A phenylalanine, the only aromatic residue in the binding site, sits on a helix of our target, a DUF433 domain-containing protein from Microbulbifer. The binder is a 118-residue nanobody, numbered sequentially rather than by an antibody scheme. Every structure and outcome here is a computed prediction about the interface, not a measurement.

Target sequence: MEYQPYIEVDPQRRGGKACIKGTRIAVADILEMLGDGMSFSEIIDDYPDLNSTKIRAALSYAAAQQRKGRAA

Starting nanobody: EVQLQESGGGLVQAGGSLRLSCAASGSSSSIDIWGWYRQAPGKQREVVAVIVSEGDTIYVDSVKGRFTISRDNAKNTVYLQMNSLKPEDTAVYYCNVLLDDEGDNEEWGKGTLVTVSS

Predicted starting complex, target first:
Amino acid sequence: MEYQPYIEVDPQRRGGKACIKGTRIAVADILEMLGDGMSFSEIIDDYPDLNSTKIRAALSYAAAQQRKGRAA
Amino acid sequence: EVQLQESGGGLVQAGGSLRLSCAASGSSSSIDIWGWYRQAPGKQREVVAVIVSEGDTIYVDSVKGRFTISRDNAKNTVYLQMNSLKPEDTAVYYCNVLLDDEGDNEEWGKGTLVTVSS
């Protein structure tokens, strides 16, 4: 999907969490910031390595993981 | 540049349903991400549901199984179907978009009040 160019898993980075490629910003960090009430522009302001495309990729990755590993 | 207008809010008894709509108008690039946020009085704003361009959806745990986000690209509109409403769902609900443009522009609706009475 469109997230693959932007997402990377490296066992030596963040304990193998999925991150935005070339950064230490995990997909889980982005989800946590959204859950804390941050808007997309507030996240980008805090993390200039992010942009709308990378956030979209993180969300697409997260959505795919939810479908794949659905608890219910 | 893009203007968002929410509708469908109101007063409903617990266990009831509402459908929120948010229509985008104006000169616009493609919308990358549609979201619904909510803010209850005295509380921090929180994300409720997000849908990205290919129909991938994310929900906060408290609404999973009760709320459904969907979009109609022909009408440039996102919906939030809210079933099995609880008093805890009382909040102002905001539509939010992140545009697919060079500025990474984000736009917010003005909000629509949902009140769930016990």

The nanobody meets target Phe40 and the nearby helices with its three CDR loops, while its framework lies along the target from Leu34 to Ser39. Mutations are always in the nanobody. Each mutant is built on and compared with the template, meaning the best design so far.

We begin with methionine in place of Leu98, a CDR3 residue resting against target Phe40 and Ser52. This mutant is predicted to be about level with the template, which stays. Methionine, also nonpolar and similar in size, keeps both contacts, although binder Glu106 stops packing against the phenylalanine.

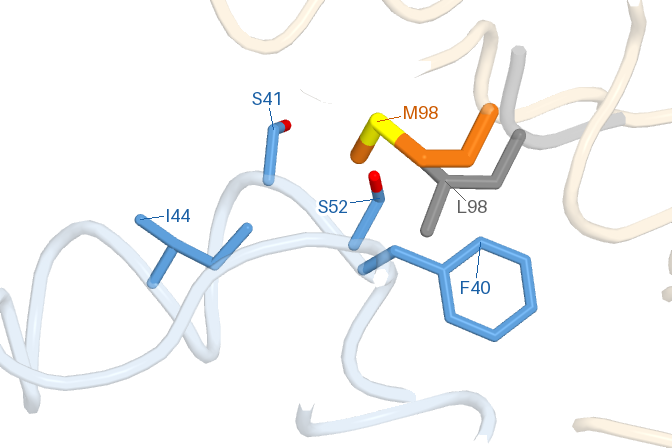
Methionine in place of Leu98 near target Phe40 and Ser52, with the old side chain gray, the new one orange and target residues blue. These views use one predicted model apiece and draw its polar contacts as dashes; the description keeps to bonds found in a majority of the models.

Arginine in place of Leu98 brings a charge to the same spot. It leaves the predicted hold on the target far looser. No reliable complex emerges, plausibly because a long, charged side chain is costly to bury where leucine fits.

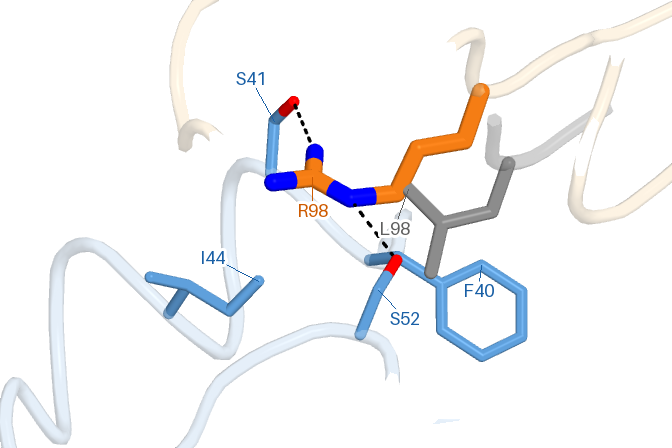
Arginine in place of Leu98, with target Phe40, Ile44 and Ser52.

In CDR2, threonine in place of Val52 alters a residue lying against target Arg56 and Leu59. For predicted binding this is beneficial, and the mutant becomes the template. Threonine touches the same two residues, so the contacts do not explain the gain. It may help to keep valine's shape while offering a hydroxyl beside the charged arginine.

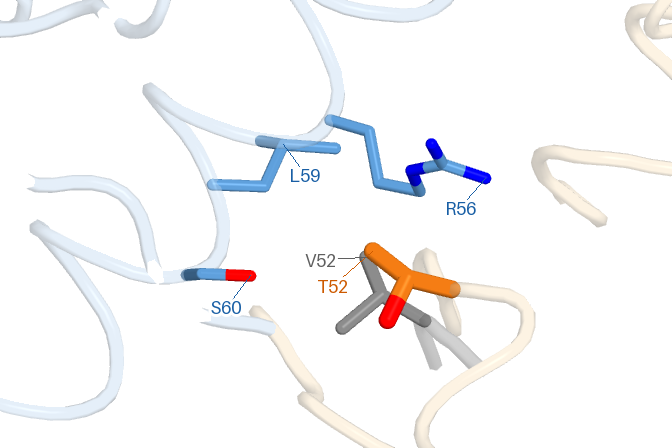
Threonine in place of Val52, with target Arg56, Leu59 and Ser60.

Three CDR3 mutations come together: lysine in place of Asn96, histidine in place of Asp104 and tryptophan in place of Glu106. Asn96 touches target Phe40, Asp104 hydrogen-bonds to target Ser52, and Glu106 to target Ser39, Ser41 and the Phe40 backbone. The mutant is predicted to bind more loosely than the template. The nanobody shifts, the lysine only grazes target Gly37, and the other two find no lasting partner. The lost hydrogen bonds may matter, but we cannot blame any one mutation.

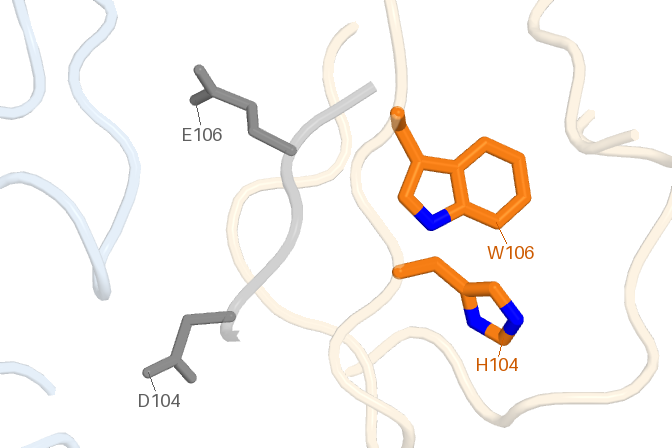
Histidine in place of Asp104 and tryptophan in place of Glu106, with the old binder laid onto the new pose and no target residue near enough to draw.

Leucine in place of Asp56 changes a CDR2 residue that touches target Ala63 and hydrogen-bonds to target Ser60 and the Met1 backbone. The modelled grip becomes much weaker, with no convincing pose. Leucine's side chain cannot accept hydrogen bonds, which is the likely trouble.

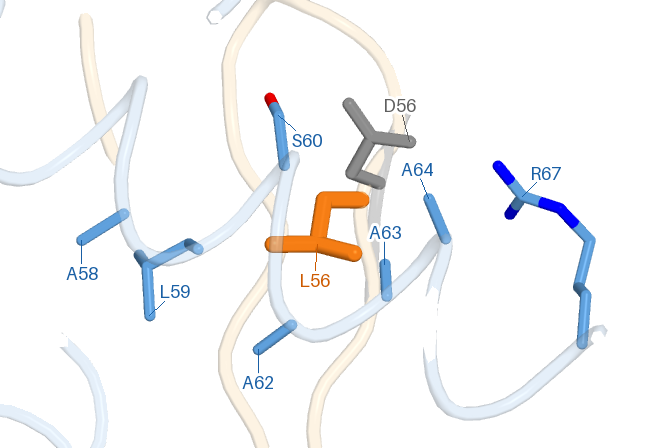
Leucine in place of Asp56, laid onto the template's pose near target Ser60, Ala63 and Arg67.

Methionine in place of Leu98 returns, now alongside Thr52, with the leucine still against target Phe40 and Ser52. This time the computed effect is detrimental. Both contacts survive, while binder Glu106 loses its packing on target Ser39. Taking both attempts together, methionine looks at best a passable substitute, perhaps because it is more flexible.

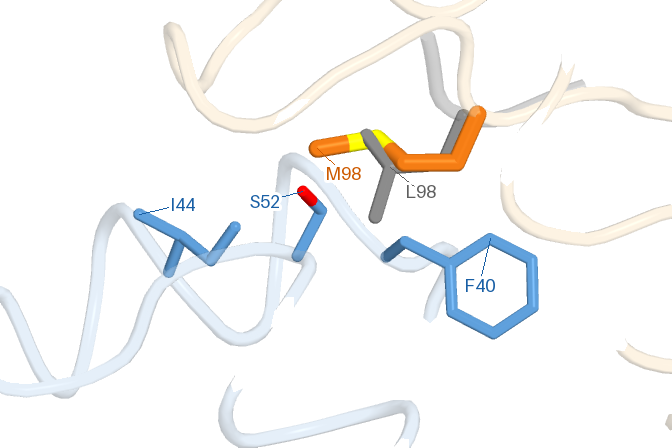
Methionine in place of Leu98 in the Thr52 template, with target Phe40, Ile44 and Ser52.

Alanine in place of Leu98 trims that side chain to a methyl group. Binding is expected to be far looser than the template's. Alanine reaches target Phe40 but not Ser52, and binder Asn96, Ile58 and Asp104 each lose a contact. Nonpolar character without bulk seems insufficient here.

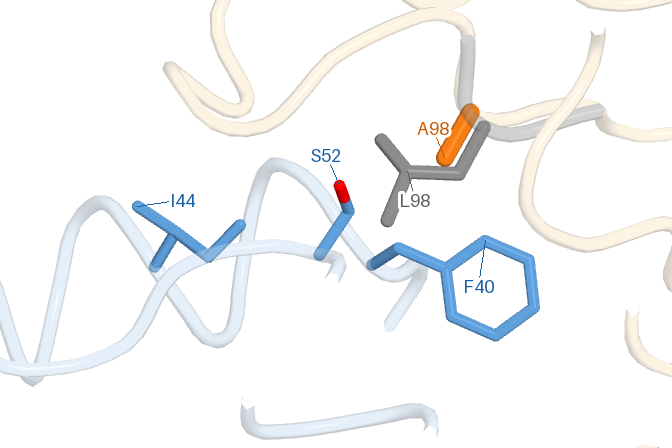
Alanine in place of Leu98, with target Phe40, Ile44 and Ser52.

Asparagine in place of Leu98 offers a similar outline with polar chemistry. It leaves the predicted hold much weaker. Asparagine touches target Phe40 and even hydrogen-bonds to target Ser52, but binder Ile33 loses contact with target Ile55 and Leu59. A new hydrogen bond apparently cannot make up for poorer hydrophobic packing.

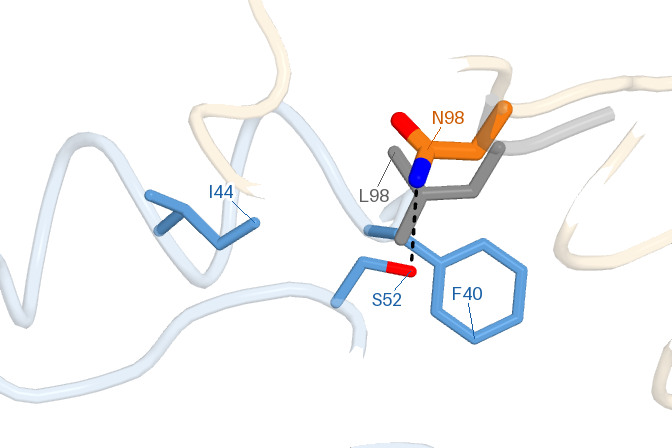
Asparagine in place of Leu98, with target Phe40, Ile44 and Ser52.

Serine in place of Ile58 alters the CDR2 residue that covers target Ala62 and Ala63. The expected effect on binding is severely detrimental, and the complex has no dependable pose. A small polar group presumably leaves this nonpolar stretch of helix poorly covered.

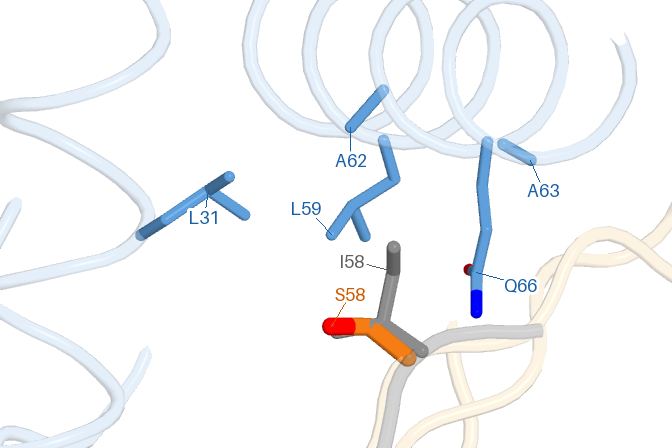
Serine in place of Ile58, with target Leu59, Ala62 and Ala63.

Next come valine in place of Ile58, isoleucine in place of Leu98 and phenylalanine in place of Leu99. The first two positions make the contacts just described, while Leu99 only brushes target Ser52. This mutant is predicted to be much looser than the template. Val58 meets target Leu59 instead of the alanines, the other two keep their partners, and binder Glu54 loses its salt bridge to target Arg56. Even all-hydrophobic swaps can disturb a fit, though their separate costs are unknown.

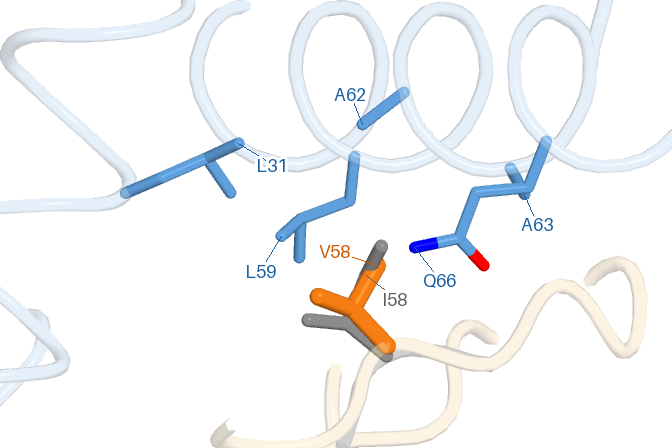
Valine in place of Ile58, with target Leu59, Ala62 and Ala63.

In CDR1, proline in place of Ile33 replaces a side chain nestled among target Phe40, Ile55, Arg56 and Leu59. The modelled hold loosens greatly. Proline keeps all but Ile55, and binder Asp32 loses its hydrogen bond to target Ser52. Despite new contacts elsewhere, the short ring probably underfills the space and constrains the loop.

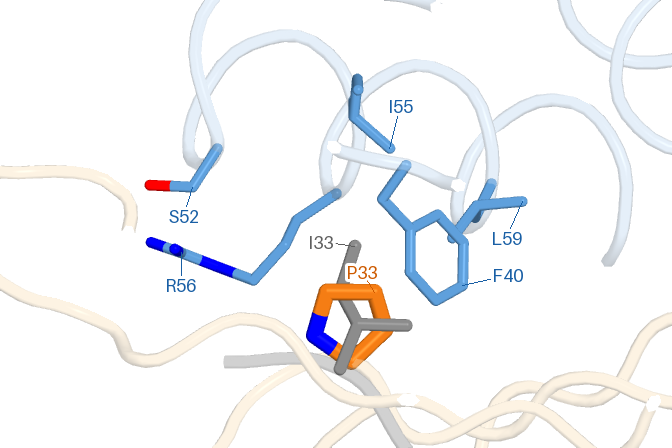
Proline in place of Ile33, with target Phe40, Ile55, Arg56 and Leu59.

Asparagine in place of Ile33 puts an amide among those four target residues. For predicted binding it is strongly detrimental, and no credible pose results. Together with proline, it suggests that this spot needs both reach and hydrophobicity.

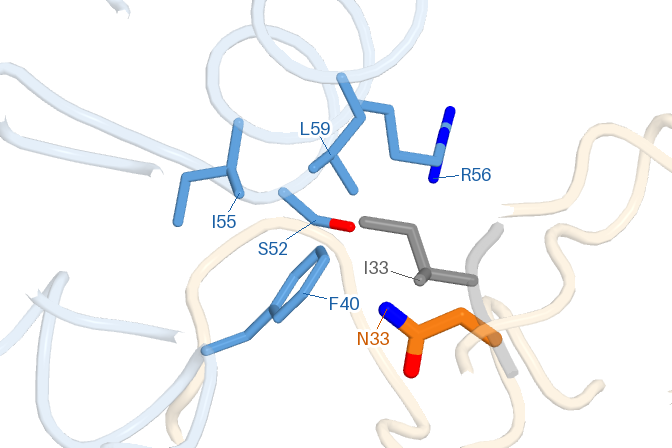
Asparagine in place of Ile33, with target Phe40, Ile55, Arg56 and Leu59.

Another mutant combines tyrosine in place of Thr52, lysine in place of Glu54 and phenylalanine in place of Leu98. Thr52 touches target Arg56 and Leu59, Glu54 pairs with that arginine, and Leu98 meets target Phe40. Computed binding is far looser, and the nanobody cannot be placed with confidence. Crowding by either ring, or repulsion between lysine and arginine, could be responsible.

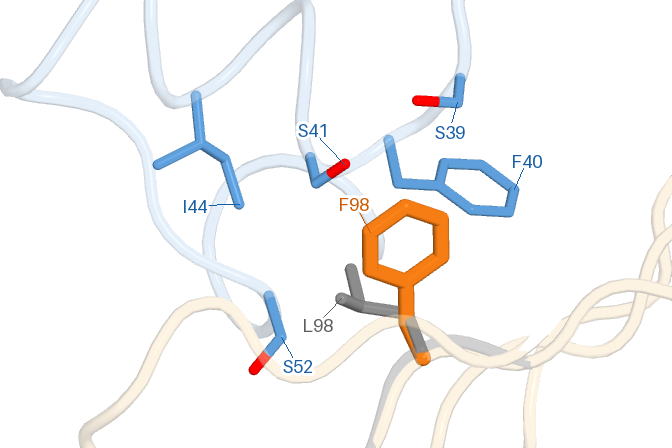
Phenylalanine in place of Leu98, laid onto the template's pose near target Phe40, Ile44 and Ser52.

Tyrosine in place of Ile58 brings a ring to the position over target Ala62 and Ala63. It leaves the predicted hold tighter, so this mutant becomes the template. Tyrosine lies against target Leu31 and Leu59, which plausibly buries more hydrophobic surface. CDR3 also rearranges, with binder Asp101 taking over from Asp104 at target Asn51 and Ser52, so the benefit may not be wholly local.

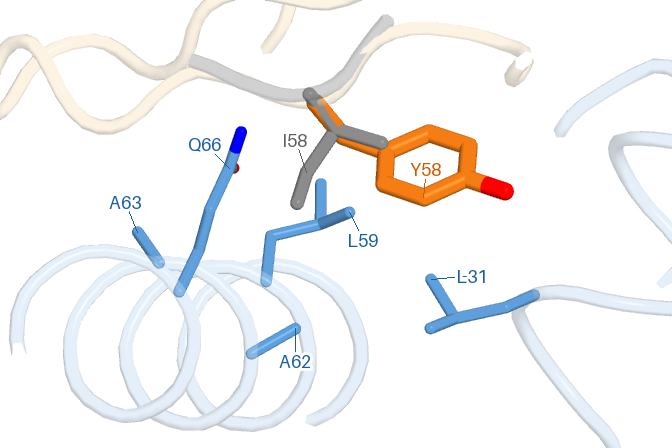
Tyrosine in place of Ile58, with target Leu31, Leu59, Ala62 and Ala63.

Arginine in place of Gly103 changes a CDR3 residue that only skims target Ser41 and Ile44. The computed effect on binding is detrimental. Arginine finds no lasting partner, and binder Asp101 loses its contacts around target Ser52, although Asp104 regains a hydrogen bond there. Losing glycine's flexibility may reshape the loop unfavorably in this setting.

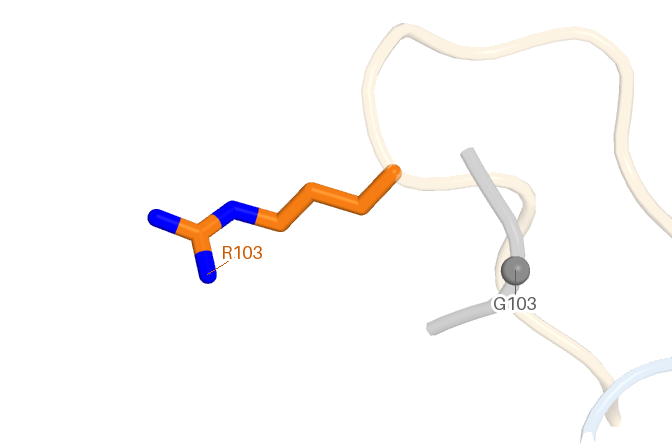
Arginine in place of Gly103, with the old binder laid onto the new pose and no target residue near enough to draw.

Now valine in place of Tyr58 and serine in place of Glu106 join arginine in place of Gly103. The tyrosine touches target Leu31 and Leu59, the glutamate hydrogen-bonds around target Ser39 to Ser41, and the glycine makes only glancing contact. This mutant is predicted to be tighter than the template and replaces it. Val58 covers target Leu59, Ala62 and Ala63, while Arg103 and Ser106 make no stable contact. Binder Arg45 and Val47 gain backbone-to-backbone hydrogen bonds with target Gly37 and Leu34, respectively. Better seating of the framework may explain the gain, but no single mutation earns the credit. Notice that Arg103 alone is unfavorable, and that Val58 also appears in an earlier, poor combination.

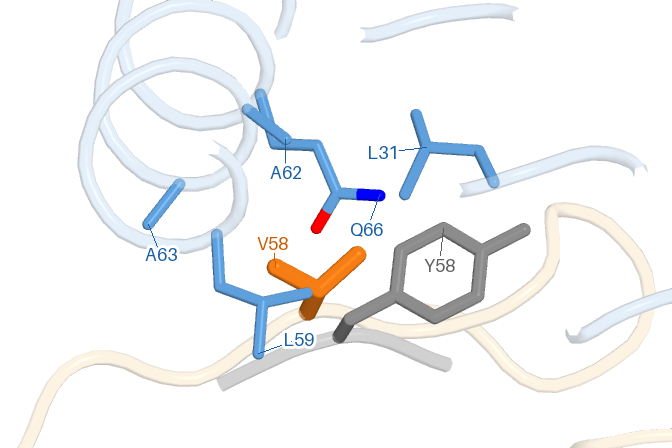
Valine in place of Tyr58, with target Leu59, Ala62 and Ala63.

Asparagine in place of Asp32 comes with proline in place of Val58 and aspartate in place of Glu102. Asp32 forms a salt bridge with target Arg56, Val58 covers the nonpolar stretch of helix, and Glu102 reaches target Ile44, Asn51 and the Ser52 backbone. The predicted hold becomes far looser, with no trustworthy pose. The lost charge, a backbone distorted by proline and the shorter acid are all possible causes.

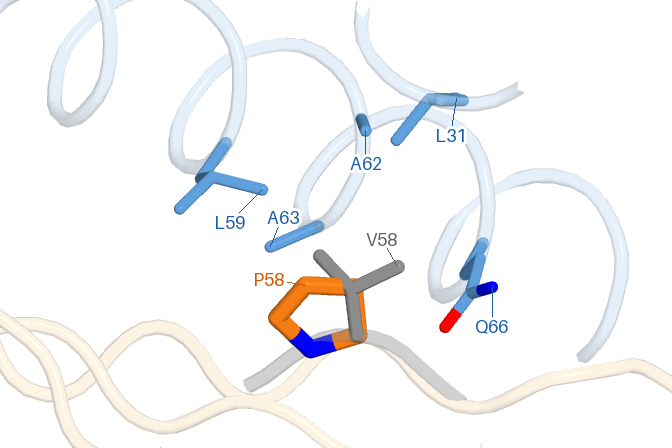
Proline in place of Val58, laid onto the template's pose near target Leu59, Ala62 and Ala63.

The best design is therefore the template carrying Thr52, Val58, Arg103 and Ser106. It is predicted to bind far better than the starting nanobody, with a confidently modelled interface.

Final nanobody: EVQLQESGGGLVQAGGSLRLSCAASGSSSSIDIWGWYRQAPGKQREVVAVITSEGDTVYVDSVKGRFTISRDNAKNTVYLQMNSLKPEDTAVYYCNVLLDDERDNSEWGKGTLVTVSS

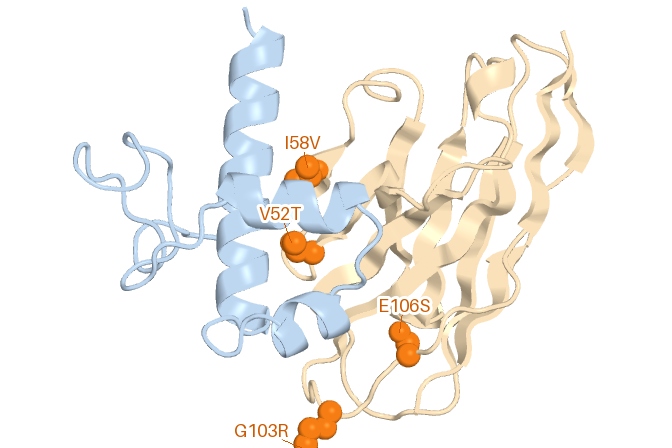
The whole final complex, with the target pale blue, the binder pale orange and side chains that differ from the start as orange spheres.

The predictions favor a binder that covers target Phe40 and Leu59 with well-fitted nonpolar side chains, especially isoleucine at binder position 33 and leucine at 98. Position 58 suits hydrophobic surface, from tyrosine or, in the right combination, valine, and position 52 does better with threonine than valine. Around this core, the favored design keeps binder Asp32 and Glu54 paired with target Arg56, Asp56 bonded to target Ser60, and a CDR3 acid near target Ser52. Its framework hydrogen-bonds to the target backbone between Leu34 and Met38, while the contacts of binder Glu106 appear dispensable in that setting. The predictions argue against polar or undersized side chains at 33 and 98, charge at 98, serine at 58, and a hydrophobic replacement for Asp56.